# Mutating a minibinder against a Treponema nucleotidyltransferase domain

This site asks a binder to handle several kinds of chemistry at once: clustered aspartates, exposed leucine and valine side chains, and loops whose polar groups need new hydrogen-bond partners when water is displaced. It belongs to a polymerase beta nucleotidyltransferase domain-containing protein from Treponema. Every structure here, and every verdict on whether binding rises, falls or holds, is computed rather than measured.

Target: MMAFGLTLKQEKIINEIFSKYSQIKKVVVYGSRAKGNFQEGSDIDLTIIEEEIPSSVLLELVNDFDDSLLPIKVDISIFSKLTNQDLIDHIKRVGQVFYQK

Starting binder: SPELIRILRKFLEGKKGEKDKTLESLKREYKKLLKDEGLSADADDSVDFPNIAVEFKFKYWDDN

Co-folded model of the target and the binder:
Amino acid sequence: MMAFGLTLKQEKIINEIFSKYSQIKKVVVYGSRAKGNFQEGSDIDLTIIEEEIPSSVLLELVNDFDDSLLPIKVDISIFSKLTNQDLIDHIKRVGQVFYQK
Amino acid sequence: SPELIRILRKFLEGKKGEKDKTLESLKREYKKLLKDEGLSADADDSVDFPNIAVEFKFKYWDDN
């Protein structure tokens, strides 16, 4: 079963990028790919659960995704720094573990 | 920096109707804005942009 509408290769690329960062241990997918109502070109929405992720690590991670050959956009955030309550509630309601070290 | 966060939020508010753009293209536009104003995004290229941009997308661009 392909996870969240990703090919196995795409999933492997994303997981390998996360695995480069020892600080990142758990990442949750939300949005349309977690709900199952995504379209073929939909972004993948990911949020990192660990609270103490240095800004330099997040910037490097974003650059790694930008430099990758993934055909979809990866939107990444730090869950503990989100302030929009509707988004927080959405993640709690539909979020699924995407990556866990 | 709180000041760069305020500038970013004001910039994004002007982009509410531009749903055909990506967060990456908005990041490039924001960095150009800062450079034109004599500010460096690298000086405060913290976690704030990804988090703020994702909340903007959820609020204004995504169907919830």
């Amino acid at each position: 079963m392909m996870a969240f509408g990703l090919t196995l290769k795409q999933e492997k690329i994303i997981n390998e990028i996360f695995s480069k960062y020892s600080q990142i241990k758990k990442v949750v997918v939300y949005g349309s790919r977690a709900k199952g109502n995504f379209q073929e070109g939909s972004d993948i929405d990911l949020t990192i659960i660990e609270e103490e992720i240095p800004s330099s690590v997040l910037l490097e991670l974003v650059n790694d995704f930008d430099d990758s050959l993934l055909p979809i956009k990866v939107d990444i955030s730090i869950f503990s720094k989100l302030t929009n309550q509707d988004l927080i509630d959405h993640i709690k309601r539909v979020g699924q573990v995407f990556y866990q070290k | 920096s709180p000041e760069l966060i305020r500038i970013l939020r004001k910039f994004l508010e002007g982009k509410k109707g531009e749903k055909d753009k990506t967060l990456e293209s908005l990041k490039r536009e924001y960095k150009k804005l800062l450079k034109d104003e004599g500010l460096s995004a690298d000086a405060d290229d913290s976690v704030d942009f990804p988090n703020i941009a994702v909340e903007f997308k959820f609020k204004y661009w995504d169907d919830n």

The 64-residue binder works mostly through its third helix. Its N51 and E55 hydrogen-bond to the target backbone, its K57 forms salt bridges with target D43, D45 and D75, and its F58 rests on a target helix. Each step mutates the best design so far, the incumbent, and is compared with it.

## Step 1: E55P

E55P is predicted to weaken binding sharply. Binder E55 lies against target L82, T83 and N84, hydrogen-bonding to the T83 side chain and the backbone of T83 and N84. The mutant cannot be placed reliably. Proline cannot reproduce those bonds and may also distort helix 3.

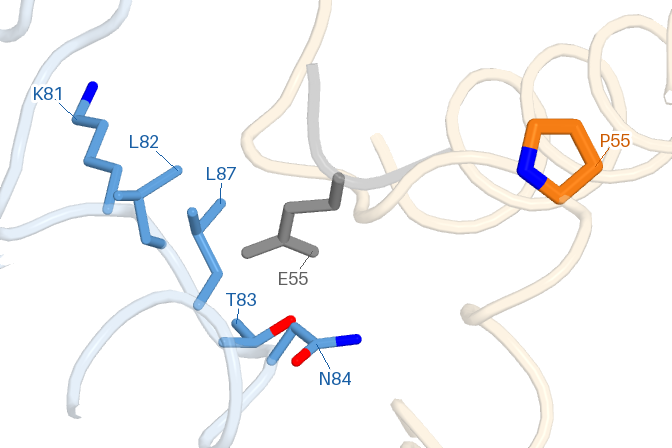
E55P overlaid on the earlier pose, with the old side chain gray, the new one orange, and target residues including T83 and N84 blue. In every panel, a dashed line is a polar contact in that particular model; the discussion ignores those that don't recur across predictions.

## Step 2: N51W/F58N

N51W/F58N comes out far behind in the prediction. Binder N51 hydrogen-bonds to the target I78 backbone and touches S77 and K81, while binder F58 covers target D86, L87 and H90. No dependable pose emerges. Tryptophan may crowd the first spot and asparagine underfill the second, but their effects cannot be separated.

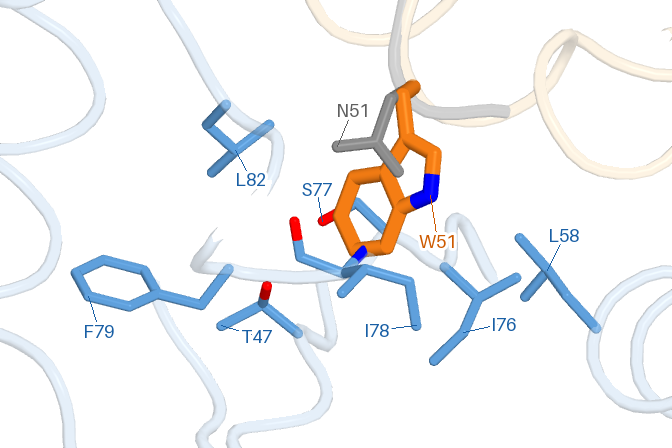
N51W overlaid on the earlier pose, near target I76, S77 and I78.

## Step 3: E55D

E55D is predicted to weaken binding. Aspartate keeps the charge but is one methylene shorter, so it probably struggles to match glutamate's fit along target L82 to N84. The mutant's pose is too uncertain to confirm this.

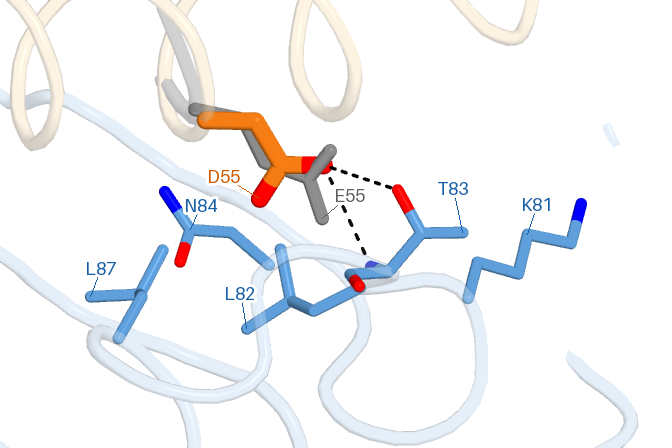
E55D beside target L82, T83 and N84.

## Step 4: D45T/V47A

D45T/V47A comes out ahead in the prediction and becomes the incumbent. Both positions lie in helix 3. Binder residue 45 has no stable target contact before or after. Binder V47 only grazes target S55 and L58, whereas alanine settles against S55; meanwhile, binder P50 loosens from target L58. A smaller side chain may seat the helix better, or losing a negative charge may suit this acidic site. Neither mutation is tested alone.

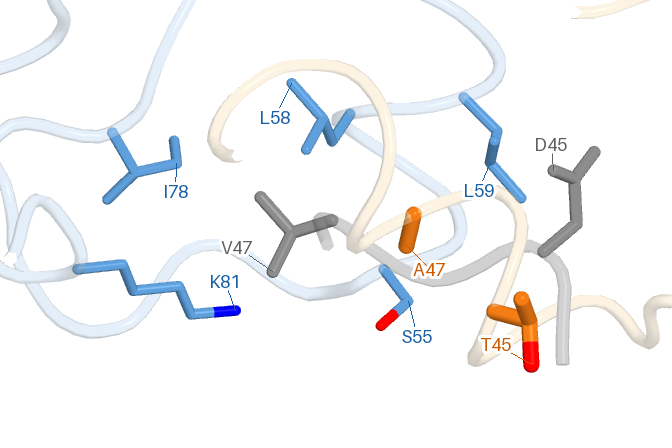
D45T/V47A with target S55, L58 and L59.

## Step 5: L23H/N51K

The prediction puts L23H/N51K far behind. Binder L23, in helix 2, leans on target D75, and binder N51 bonds to the target I78 backbone. The mutant has no trustworthy placement. Lysine may be too long to replace that compact amide, although the more polar histidine could also contribute.

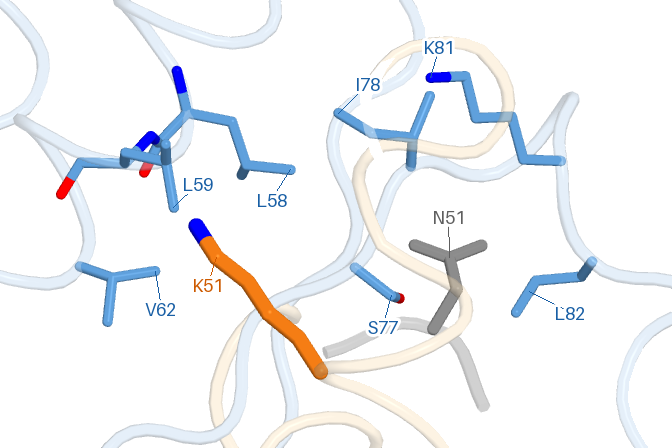
N51K overlaid on the earlier pose, near target S77, I78 and K81.

## Step 6: E24Q

E24Q is predicted to weaken binding greatly. Binder E24, in helix 2, sits against target D66, so neutralizing it ought to relieve repulsion. Instead, the complex is no longer modelled with confidence. The contacts do not explain this result.

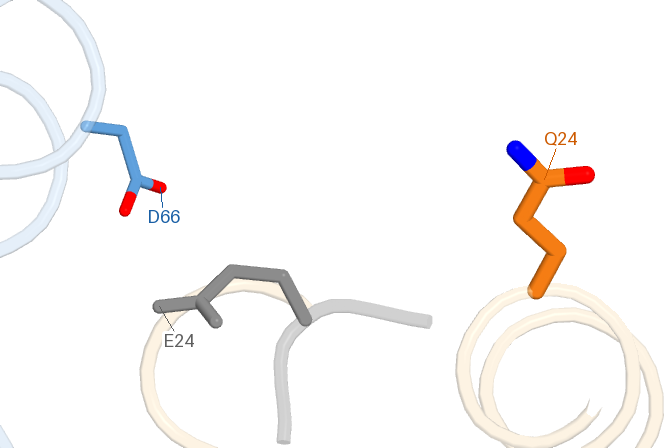
E24Q overlaid on the earlier pose, beside target D66.

## Step 7: A43L/F58G

A43L/F58G falls far behind in the prediction. Binder A43, in helix 3, only brushes target L59, and the mutant's contacts are uncertain. F58G is the likelier cause, since it removes the ring covering target D86, L87 and H90, and glycine tends to destabilize helices. The pairing prevents a firm assignment.

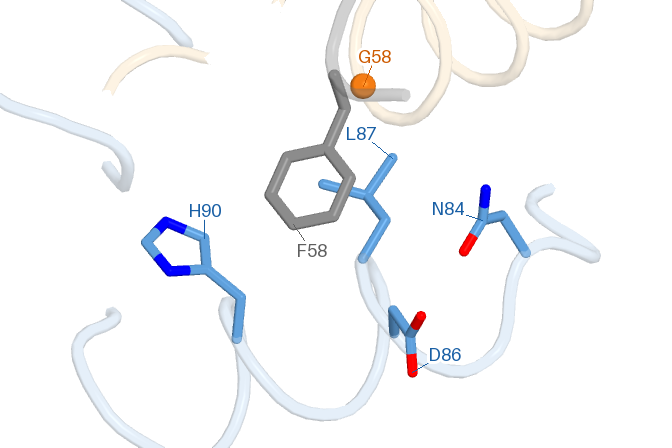
F58G with target D86, L87 and H90.

## Step 8: N64F

N64F is predicted to weaken binding. The binder's terminal asparagine hardly reaches target K35, while phenylalanine lies against target Y30 and D45. Binder D62 also loses its close approach to the like-charged target D45. Both changes look helpful, so the contacts leave the loss unexplained.

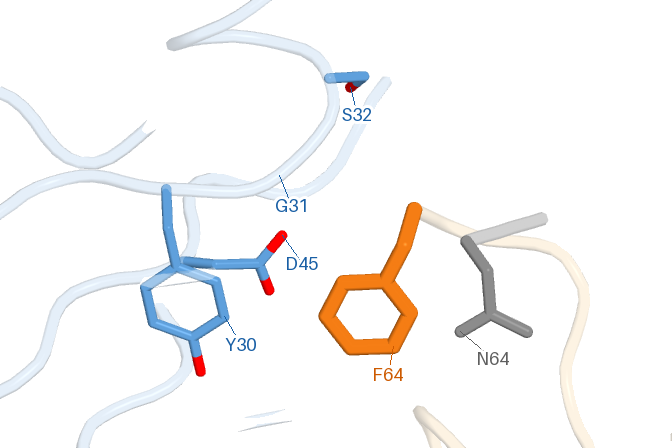
N64F near target Y30 and D45, with the old binder overlaid on the new pose.

## Step 9: P50Y

P50Y is predicted to strengthen binding substantially, and it joins D45T/V47A in the incumbent. Proline only skims target L58, V62 and I76, whereas tyrosine rests against V62. Binder D44 gains a hydrogen bond to target S55 and binder E55 reaches target L87, though binder N51 loses contact with target S77.

The ring plausibly covers this hydrophobic patch better. Replacing proline also restores a backbone NH, which may regularize helix 3 and account for the changes farther along it.

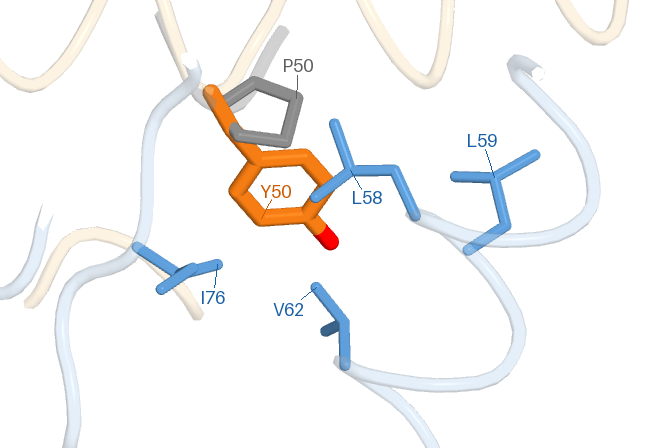
P50Y among target L58, L59, V62 and I76.

## Step 10: E24V/E55D

E24V/E55D comes out far behind in the prediction. Valine removes the like-charge pairing with target D66 but scarcely touches it. Binder D55 still hydrogen-bonds to target T83 and touches N84, yet loses the N84 backbone bond and the packing on L82 and L87. This fits the shorter reach suspected in step 3, although step 6 suggests that losing binder E24 could hurt too.

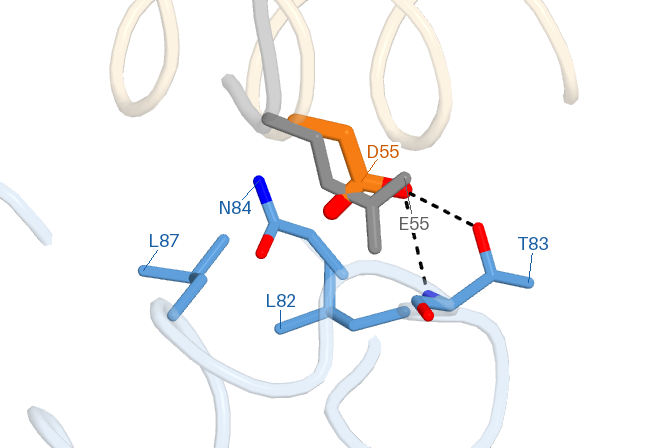
E55D with target L82, T83, N84 and L87.

## Step 11: S46Q

S46Q leaves predicted binding essentially unchanged and is not kept. Either side chain at this helix 3 position contacts target L59. Binder N51 gains packing on target S77 and I78 and a bond to the K81 backbone, while binder E55 loses target L87. These shifts may offset one another.

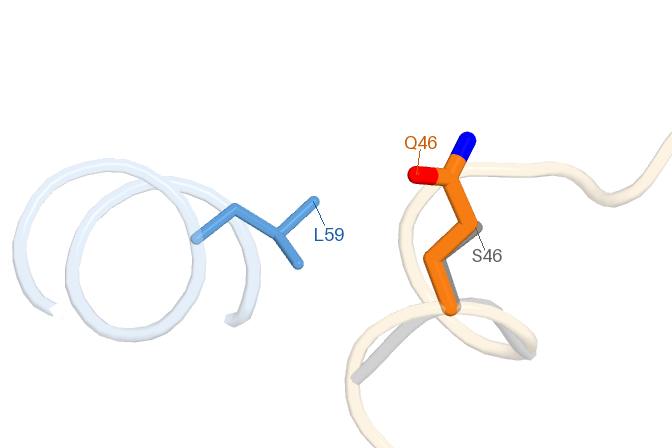
S46Q beside target L59.

## Step 12: K27W

K27W comes out behind in the prediction. Binder K27, in helix 2, lightly touches target L59, while tryptophan finds no lasting partner. Binder N51 regains target S77, but binder E24 now approaches the like-charged target D75. Giving up a positive charge near these acids may be the cost.

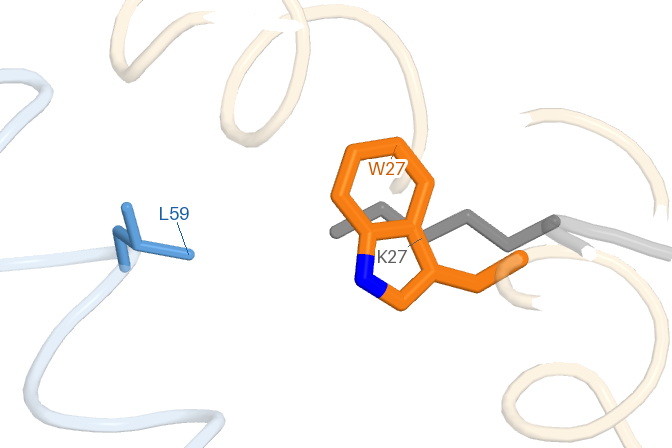
K27W with target L59.

## Step 13: A47Y

A47Y is predicted to weaken binding severely. Binder A47 fits against target S55 and L59. Tyrosine touches target S55, L58, I78 and K81 and hydrogen-bonds to the I53 backbone, and binder N51 gains contacts too. A longer contact list need not mean a better fit: the bulky ring may disturb how helix 3 sits, consistent with the move from valine to alanine in step 4.

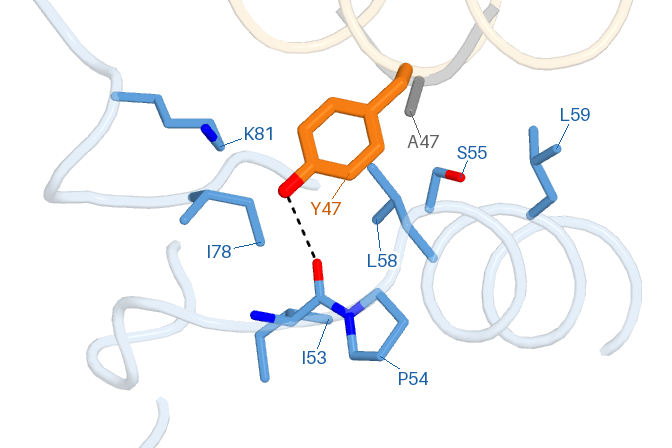
A47Y among target I53, S55, L58, I78 and K81.

## Step 14: K10E/K59E

K10E/K59E lands far behind in the prediction. Binder position 10, in helix 1, has no persistent target contact either way. Binder K59, in helix 3, grazes target N84; glutamate hydrogen-bonds to it but comes close to the negative target D86.

Elsewhere, binder N51 loses target K81, while binder K27 gains a salt bridge to target D66 and binder A43 and Y50 gain packing. Two charge reversals toward negative probably outweigh those gains at an acidic site.

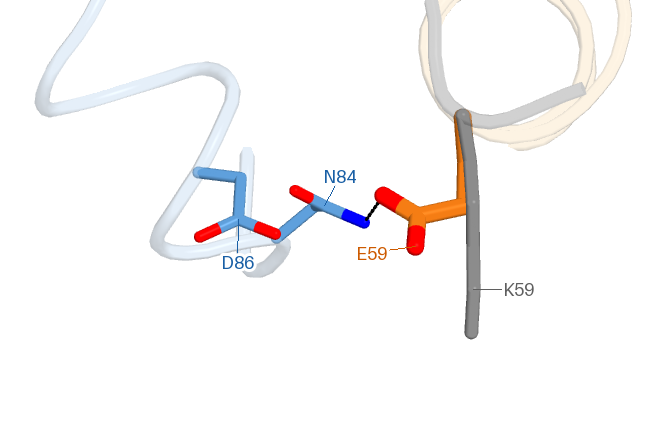
K59E beside target N84 and D86.

## Step 15: A43E/V54I

A43E/V54I comes out about level in the prediction, so the incumbent stays. Binder E43 rests on target S55 and S56, where alanine makes little contact. In the same helix, isoleucine extends binder V54's contact with target S77 to D75 and I76. Binder D48 gains a salt bridge to target K81, but binder K57 loses its bridge to target D45 and binder E55 loses target L87. It looks like an even trade.

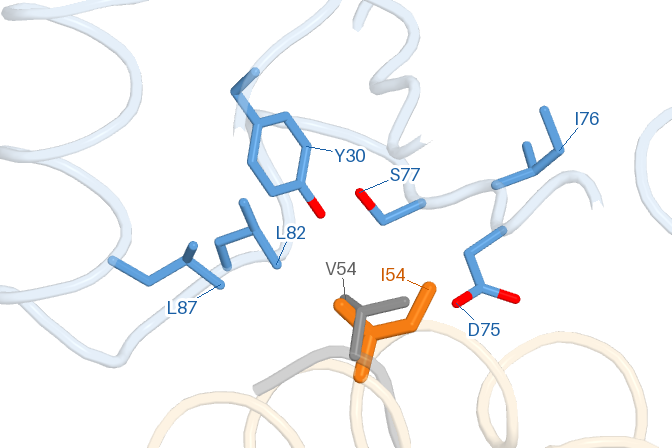
V54I with target D75, I76 and S77.

## Step 16: A43L/K59R

A43L/K59R is predicted to leave binding about the same and is not carried forward. Leucine lies against target S55, S56 and L59, more fully than alanine, while arginine, like lysine, only skims target N84. Binder D48 bridges to target K81 and binder N51 adds packing, with no evident benefit. Leucine's acceptability here points further toward F58G as the problem in step 7, though the backgrounds differ.

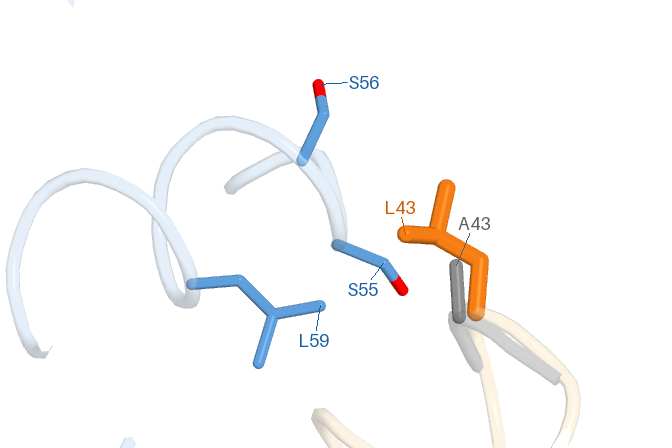
A43L beside target S55, S56 and L59.

## The design with D45T/V47A/P50Y

The best design overall carries D45T/V47A/P50Y. It comes out far ahead of the start in the prediction, with a confidently modelled interface.

Final binder: SPELIRILRKFLEGKKGEKDKTLESLKREYKKLLKDEGLSADADTSADFYNIAVEFKFKYWDDN

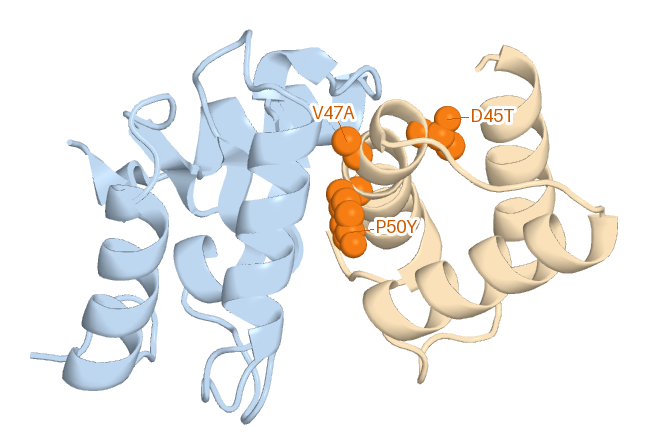
The final complex, with the target pale blue, the binder pale orange and the D45T/V47A/P50Y side chains as orange spheres.

## What this target wants

The predictions favor a helix that matches each patch in turn. On the binder, that means a small residue at 47 against target S55 and L59, and tyrosine rather than proline at 50 against target V62. They also favor keeping binder N51 for the target I78 backbone, a full-length glutamate at 55 for target T83 and N84, and an aromatic ring at 58 over target L87 and H90, although positions 51 and 58 are only mutated in pairs. Binder K57, never mutated, supplies the positive charge for the target's aspartate cluster.

Binder positions 43, 46 and 54 tolerate the larger side chains tried without a predicted gain. The predictions argue against proline or glycine in the binding helix, bulk at 47, an aromatic at 64, and replacing lysines with neutral or acidic residues. They also favor leaving binder E24 alone, despite its apparent clash with target D66.